The surface this nanobody covers on photoactive yellow protein from Rhodovibrio has three parts: a loop displaying a proline and a phenylalanine, a helix bearing charged side chains, and an exposed stretch of β-strand with several acidic residues.

Target sequence: MTAIDFGDPNLATRLDAMPQEQLDALPFGILKLDSAGRIVGYNRIESEIVEIDFARRINHNFFTEIAPCMDNPFFRGRFEEGIQEGGLALDFEFETDMDPRADHIRVRMLTSNTPNQYWVAIKRL

Starting nanobody: QVQLQESGGGLVQAGGSLRLSCAASGTIFSIDIMGWYRQAPGKEREFVAAIGDRGKEYYADSVKGRFTISRDNAKNTVYLQMNSLKPEDTAVYYCAVMARLAGLPYDKYYWGQGTQVTVSS

Folding the sequences together gives this model.
């Protein structure tokens, strides 16, 4: 397995090529959302960190049903605007209440090569 | 480092108006979204309004039609015009800015120290 840095400029391409077992081996959290914010993918470490069984939450809206602290313009708004502008390539810090052990995260939002699907990578700081 | 300087808070009677300002300074490469949150005693901090770098405006439902957000990109300053104020608008108002410092590969979230708004009945 190739070591993946969170800041890798080719992160989206690398994630697009990973089967589930490789996603689950990453040292950071992964969600995949459709254009409406519905969960279409995840990795094991994200489920364990936030203590949510994402297998049972496929097609649930991430912002309104899972993470209301991210249902605001500084997170969801940036997601939606990036999609409207033709693609996502965002990298930013954010405060969250989803992880009882950490309240600061680094987030990357990246267009997937699968149409209308978007990676959300989450690194706890 | 980015510093945020809020101003314009104070005491006002219900139905009155206030205008908040927040100026960002420091070694800033770019500023993306700017906005305001507020926190009343004993309550969680809540979103009020935000404006993107291309001018898209966002408002909480509780302030739509009464508050207007704007920004001056030449001054790195965001403004909140608050009209038709109600006692429930009483809170500390915090400026929030997503900005990239020169030399950093990602944006950071910065908060102001807060400015008190008190609306008397």
């Amino acid at each position: 397995m190739t070591a993946i840095d969170f800041g890798d400029p080719n992160l989206a391409t690398r994630l697009d090529a990973m089967p589930q077992e490789q996603l689950d081996a990453l040292p950071f959290g992964i969600l995949k959302l459709d254009s409406a914010g519905r969960i279409v993918g995840y990795n094991r470490i994200e489920s364990e960190i936030v203590e949510i069984d994402f297998a049972r939450r496929i097609n649930h809206n991430f912002f309104t049903e899972i993470a209301p602290c991210m249902d605001n313009p500084f997170f969801r708004g940036r997601f939606e605007e990036g999609i409207q502008e033709g693609g996502l390539a965002l990298d930013f810090e954010f405060e969250t209440d989803m992880d009882p052990r950490a309240d600061h995260i680094r987030v990357r939002m990246l267009t997937s090569n699968t149409p209308n699907q978007y990676w959300v990578a989450i690194k706890r700081l | 480092q980015v510093q945020l300087q809020e101003s314009g808070g104070g005491l006002v009677q219900a139905g009155g108006s206030l205008r908040l300002s927040c100026a960002a300074s420091g070694t800033i490469f770019s500023i993306d979204i700017m906005g305001w949150y507020r926190q009343a005693p004993g309550k969680e901090r809540e979103f009020v309004a935000a404006i993107g770098d291309r001018g898209k405006e966002y408002y909480a439902d509780s302030v739509k039609g009464r508050f207007t957000i704007s920004r001056d990109n030449a001054k790195n300053t965001v403004y909140l015009q608050m009209n038709s104020l109600k006692p429930e608008d009483t809170a500390v108002y915090y400026c929030a800015v997503m900005a990239r410092l020169a030399g950093l590969p990602y944006d950071k979230y910065y908060w102001g120290q807060g400015t008190q708004v008190t609306v008397s009945s």

Residues are numbered sequentially along each chain, not by an antibody scheme. All structures and outcomes here are computed predictions, with no experiment behind them. Each mutant is built from and compared with the parent sequence, meaning the best design so far, and mutations always refer to the binder.

## Positions 50, 106 and 109

What happens when p.Ala50Leu, p.Tyr106His and p.Tyr109His are made together? Predicted affinity falls sharply. In the parent sequence, Ala50 of CDR2 lies against target Pro73 and Phe74. In CDR3, Tyr109 also meets Phe74, while Tyr106 covers target Asp91, Glu93 and Arg106. The mutant has no reliable modelled placement, so we cannot tell whether leucine's bulk or either polar histidine is responsible.

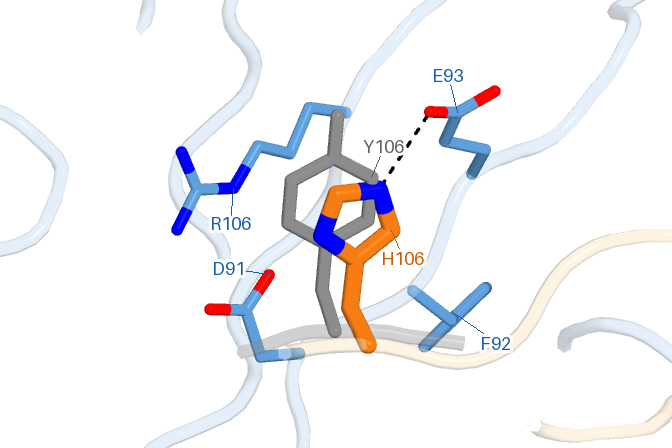
The p.Tyr106His site near target Asp91, Glu93 and Arg106, with the old side chain gray, the new one orange and target residues blue. These views use one predicted model apiece and draw its polar contacts as dashes; the discussion ignores those that don't recur across predictions.

## Position 54

How does p.Arg54Gly in CDR2 fare? Predicted binding is essentially unchanged. Arg54 forms a salt bridge with Glu85 on the target helix, whereas glycine makes no lasting contact. This ion pair seems to contribute little, perhaps because water competes for both charges. The parent sequence stays.

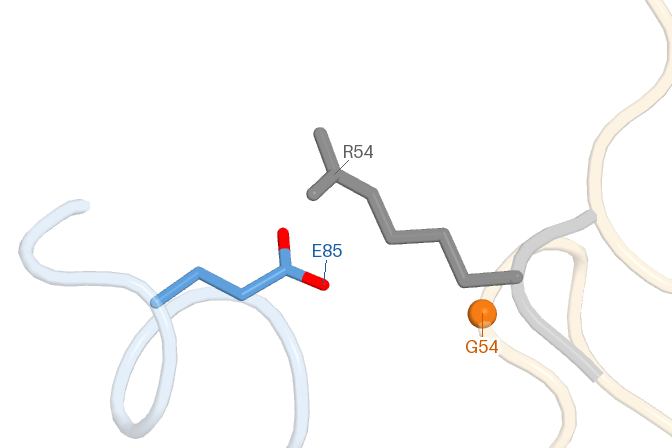
The p.Arg54Gly site with target Glu85.

## Position 106

What does p.Tyr106Asp do in CDR3? The mutant ranks far worse. Tyrosine spreads its ring over the target strands and hydrogen-bonds to Glu93, but with aspartate no convincing complex emerges. A likely reason is that the broad ring is gone and a negative charge now sits near target Asp91 and Glu93.

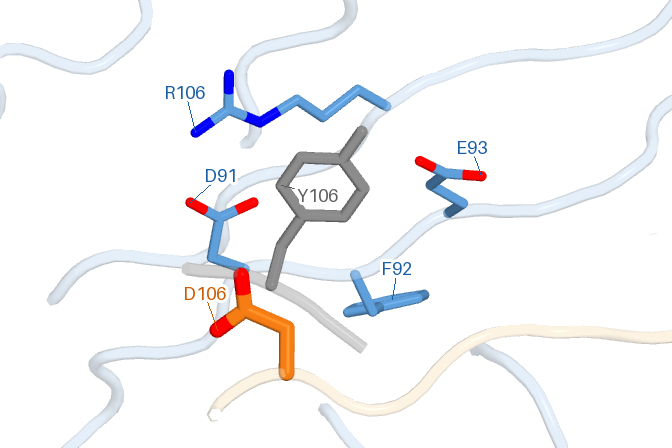
The p.Tyr106Asp site beside target Asp91, Phe92, Glu93 and Arg106.

## Positions 56, 58 and 108

Where does the combination of p.Lys56Leu, p.Tyr58Trp and p.Lys108Arg lead? It ranks about level with the parent sequence, which is kept. In CDR2, Leu56 still touches target Glu81 and adds a backbone hydrogen bond to it. Trp58 gives up tyrosine's hydrogen bond to Glu81 but rests against target Pro73 and Gly77. In CDR3, Arg108 adds a salt bridge with target Glu93, while elsewhere binder Asp32 and Asp53 come close to the like-charged Glu81. Gains and losses may simply cancel.

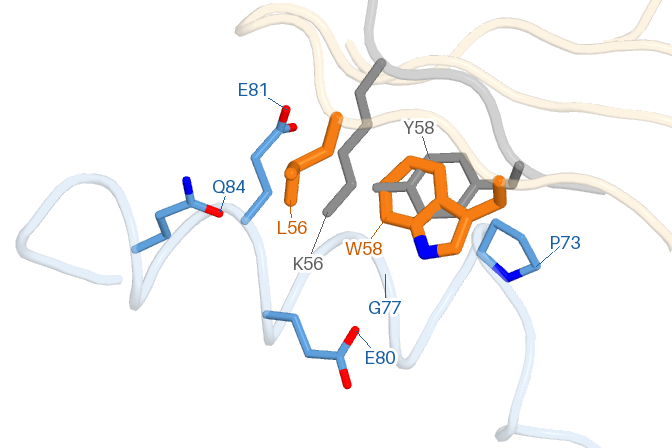
The p.Tyr58Trp and p.Lys56Leu sites near target Pro73, Gly77 and Glu81.

## Positions 35, 105 and 109

What follows from p.Gly35Leu, p.Pro105Ile and p.Tyr109Trp? Predicted affinity decreases steeply. Gly35 in CDR1 only grazes target Phe74, Pro105 in CDR3 only brushes target Asp91, and Tyr109 leans on Phe74. Larger residues at 35 and 109 could crowd that phenylalanine, and removing proline could loosen the loop. With no dependable model of the mutant complex, these remain guesses.

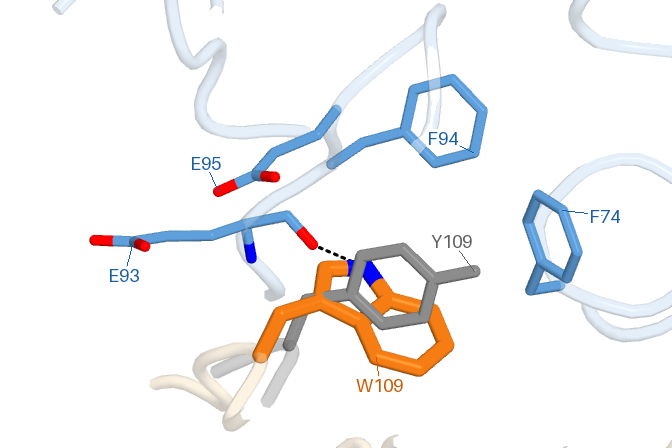
The p.Tyr109Trp site among target Phe74, Glu93, Phe94 and Glu95.

## Position 106 again

And what of p.Tyr106Phe? Predicted affinity holds roughly steady, so the parent sequence remains. Phenylalanine covers target Asp91, Glu93 and Arg106 as tyrosine does, but lacks the hydroxyl that bonds to Glu93. Binder Ala50 also slips off target Phe74. Set beside the aspartate mutant, this suggests that the ring matters and the hydroxyl is dispensable.

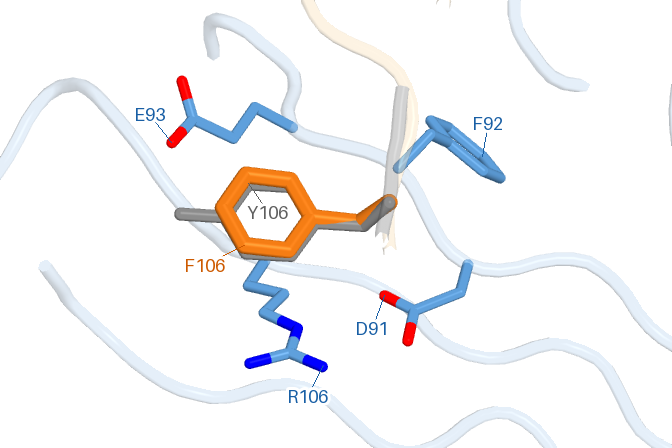
The p.Tyr106Phe site with target Asp91, Glu93 and Arg106.

## Positions 35, 106 and 107

What comes of p.Gly35Asn, p.Tyr106Leu and p.Asp107Thr? Predicted binding is greatly reduced. In the parent sequence, Asp107 of CDR3 forms a salt bridge with target Arg78, lies against Phe92 and pairs its backbone with those of Asp91 and Glu93. The mutant removes that charge and the neighboring ring, and puts a polar side chain near target Phe74. It cannot be placed with confidence, and no single mutation can be blamed.

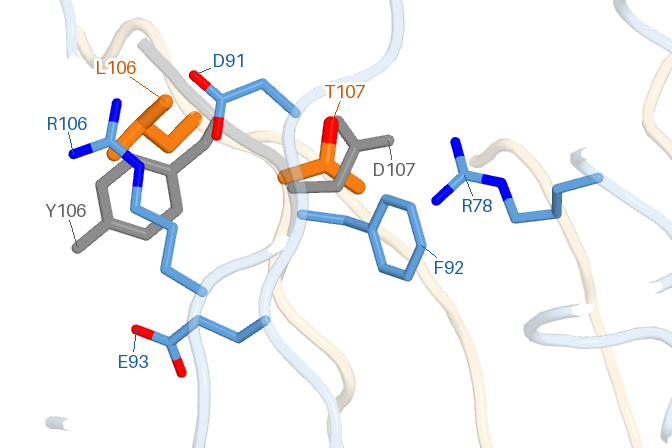
The p.Tyr106Leu and p.Asp107Thr sites, laid onto the earlier design's pose, near target Arg78, Asp91, Phe92 and Glu93.

## Positions 99, 107 and 108

How do p.Ala99Ile, p.Asp107Glu and p.Lys108Ser act together in CDR3? Predicted affinity rises, and this mutant becomes the parent sequence. Glu107 keeps the salt bridge with target Arg78, the backbone pairing and the contact with Phe92. Ser108 hydrogen-bonds to target Glu93, which lysine merely lay against, while Tyr106 loses its own bond to that residue. Position 99 has no persistent target contact before or after. Glutamate's reach or serine's hydroxyl may help, but the credit belongs to the set.

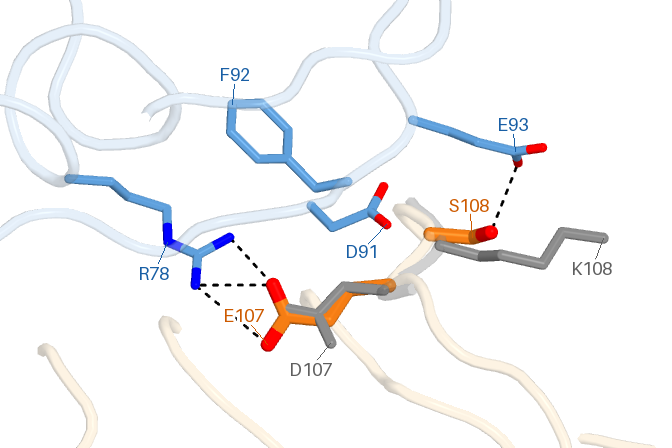
The p.Asp107Glu and p.Lys108Ser sites with target Arg78, Asp91, Phe92 and Glu93.

## Position 32

What is the effect of p.Asp32Glu in CDR1? Predicted affinity falls. Asp32 lies against target Arg78 and forms a salt bridge with it, whereas glutamate keeps the contact without the bridge. Binder Lys56 also leaves target Glu81, although binder Trp111 gains a hydrogen bond to target Glu95. The charge is the same, so the extra methylene probably misplaces the carboxylate.

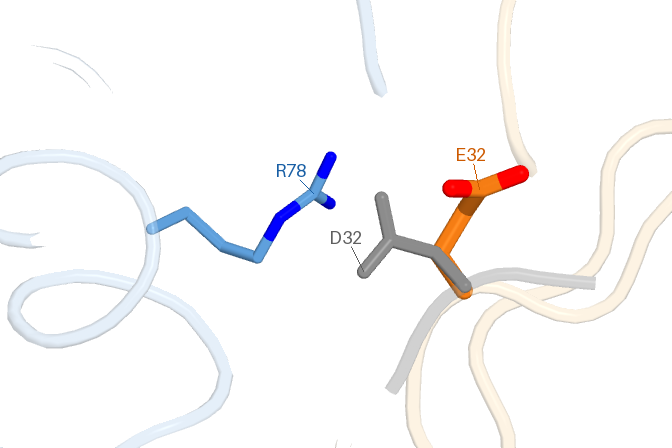
The p.Asp32Glu site with target Arg78.

## Positions 96, 98 and 106

What do p.Ala96Gly, p.Met98Ile and p.Tyr106Leu bring to CDR3? The result ranks far below the parent sequence. Before the change, Ala96 touches target Phe74, binder Met98 touches target Phe92, and Tyr106 covers the strands. Afterwards there is no trustworthy arrangement to inspect. Both mutants carrying Leu106 fare badly, consistent with a need for a ring, though each has other mutations too.

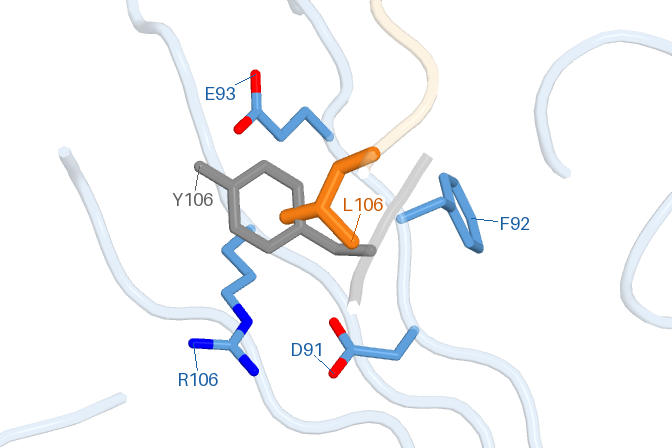
The p.Tyr106Leu site near target Asp91, Phe92, Glu93 and Arg106.

## Position 109

What happens with p.Tyr109Leu in CDR3? Predicted affinity increases greatly, making this the new parent sequence. Tyrosine lies against target Phe74 and Phe94, while leucine keeps Phe74 and exchanges Phe94 for target Glu95 and Met98. The binder's framework joins in: Tyr37 and Trp111 both reach target Met98, and Trp111 hydrogen-bonds to Glu95. A compact, nonpolar side chain seems to let these surfaces settle closer together.

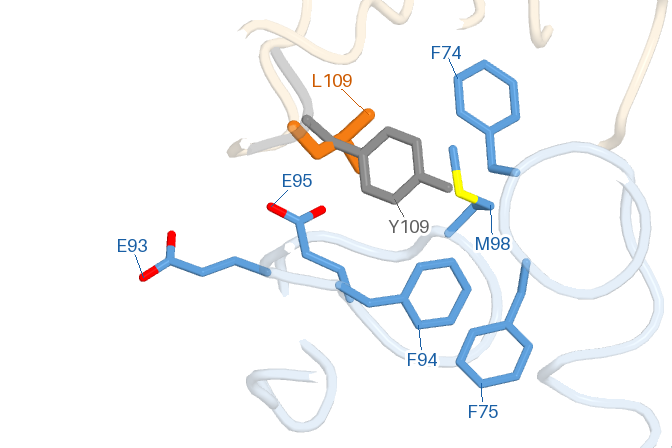
The p.Tyr109Leu site among target Phe74, Phe94, Glu95 and Met98.

## Positions 56, 107 and 109

How does the trio p.Lys56Tyr, p.Glu107Met and p.Leu109Trp compare? It ranks worse and is set aside. Tyr56 adds contact with target Gln84 and a hydrogen bond to Glu85. Met107 preserves the backbone pairing but cannot form the salt bridge with target Arg78. Trp109 retains only target Phe74, and binder Tyr37 and Trp111 lose hold of target Met98. The missing charge and the bulkier ring are both plausible causes.

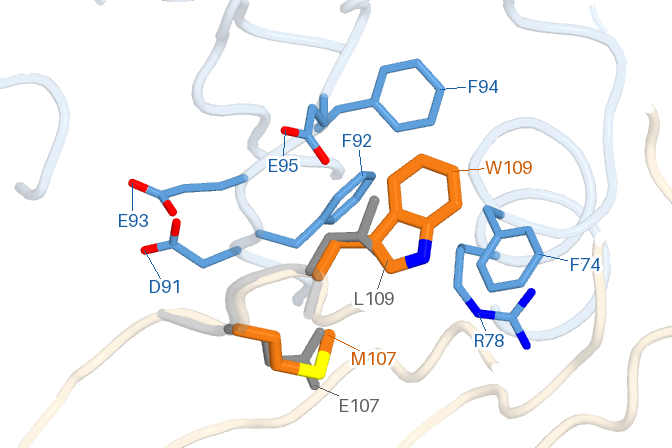
The p.Glu107Met and p.Leu109Trp sites near target Phe74, Arg78, Phe92 and Glu95.

## Positions 96, 97 and 106

What results from p.Ala96Leu, p.Val97Thr and p.Tyr106Trp in CDR3? Predicted binding is about the same, and none is carried forward. Leu96 touches target Phe74 as alanine does, while Thr97 loses valine's faint contact with it. Trp106 covers the same strand residues as tyrosine and hydrogen-bonds to target Glu93. Binder Leu109 shifts from target Glu95 and Met98 to Phe94. At least in this company, another large aromatic ring is accepted at 106.

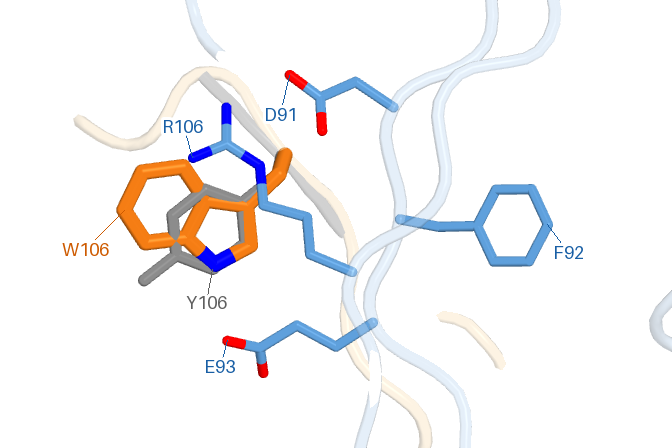
The p.Tyr106Trp site with target Asp91, Glu93 and Arg106.

## Position 32 again

What about p.Asp32Gln? Predicted binding is reduced. Glutamine still lies against target Arg78, but its neutral amide cannot make aspartate's salt bridge. Since glutamate also loses the bridge, the position appears to need both a negative charge and a short reach.

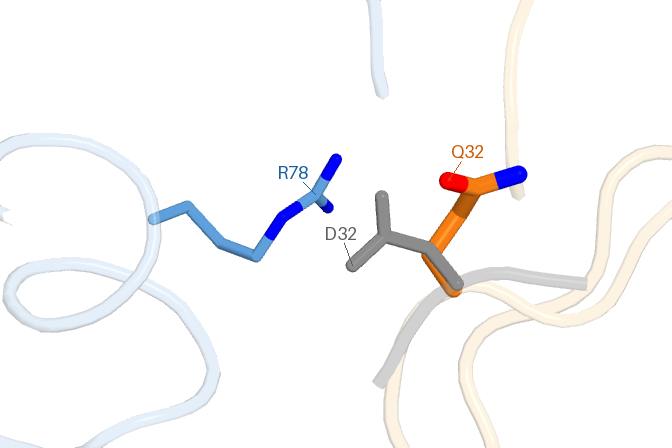
The p.Asp32Gln site with target Arg78.

## Position 58

What does p.Tyr58Ser change in CDR2? Predicted affinity decreases. Tyrosine spans target Pro73, Gly77 and Glu81 and hydrogen-bonds to the last, whereas serine reaches only Pro73. Binder Lys56 also loses target Glu81, and Leu109 loses target Glu95. Because the earlier Trp58 mutant holds level without a hydrogen bond from this position, lost coverage may be the larger cost.

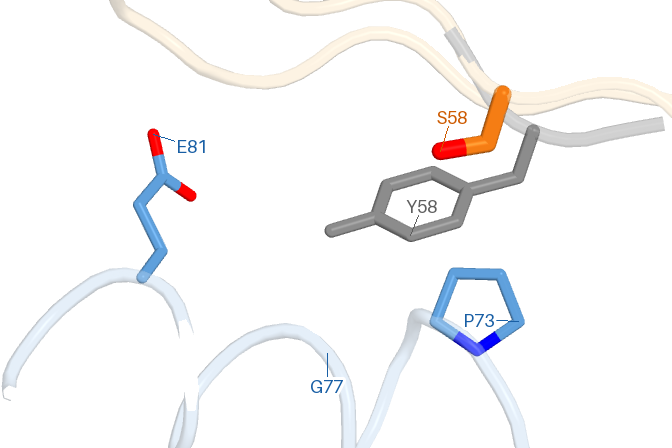
The p.Tyr58Ser site near target Pro73, Gly77 and Glu81.

## Positions 32, 58 and 107

Where do p.Asp32Tyr, p.Tyr58Phe and p.Glu107Gln leave the design? Predicted affinity falls a long way. Tyr32 only rests against target Arg78, and Gln107 hydrogen-bonds to it, so the arginine loses its acidic partners although the backbone pairing survives. Phe58 keeps target Pro73 but loses Gly77 and Glu81, and binder Tyr37 leaves target Met98. The lost salt bridges probably matter, but their share cannot be separated from the rest.

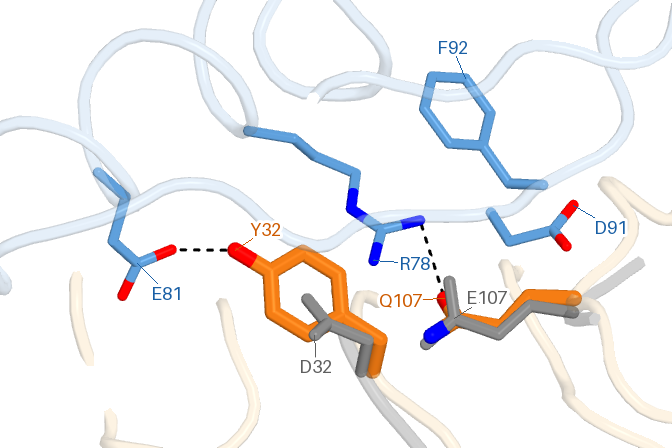
The p.Glu107Gln and p.Asp32Tyr sites with target Arg78, Glu81, Asp91 and Phe92.

## What the target asks of a binder

The best design carries p.Ala99Ile, p.Asp107Glu, p.Lys108Ser and p.Tyr109Leu. It ranks far better than the start, and its interface is predicted with confidence.

Final nanobody: QVQLQESGGGLVQAGGSLRLSCAASGTIFSIDIMGWYRQAPGKEREFVAAIGDRGKEYYADSVKGRFTISRDNAKNTVYLQMNSLKPEDTAVYYCAVMIRLAGLPYESLYWGQGTQVTVSS

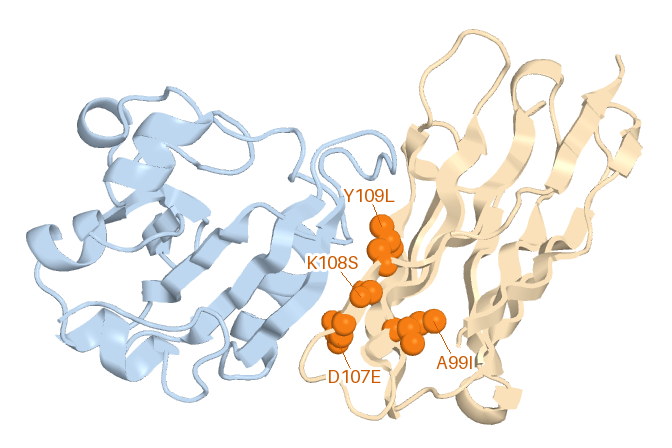
The whole final complex, with the target pale blue, the binder pale orange and side chains that differ from the start as orange spheres.

The predictions favor acidic partners for target Arg78: aspartate at binder position 32 and an acid at 107, whose backbone pairs with the target strand. They favor a broad aromatic ring at 106, with or without a hydroxyl, and a side chain at 58 that reaches from target Pro73 onto the helix, as tyrosine and tryptophan do. At 109 they favor leucine against target Phe74, with framework Tyr37 and Trp111 meeting target Met98. Ser108 offers target Glu93 a hydrogen bond, though its own benefit is never isolated, and the salt bridge from Arg54 appears optional.

The models argue against lengthening or neutralizing Asp32, placing aspartate at 106 and shrinking Tyr58 to serine. Side chains at 35, leucine at 106, neutral residues at 107 and histidine or tryptophan at 109 also call for caution, although they appear only alongside other mutations.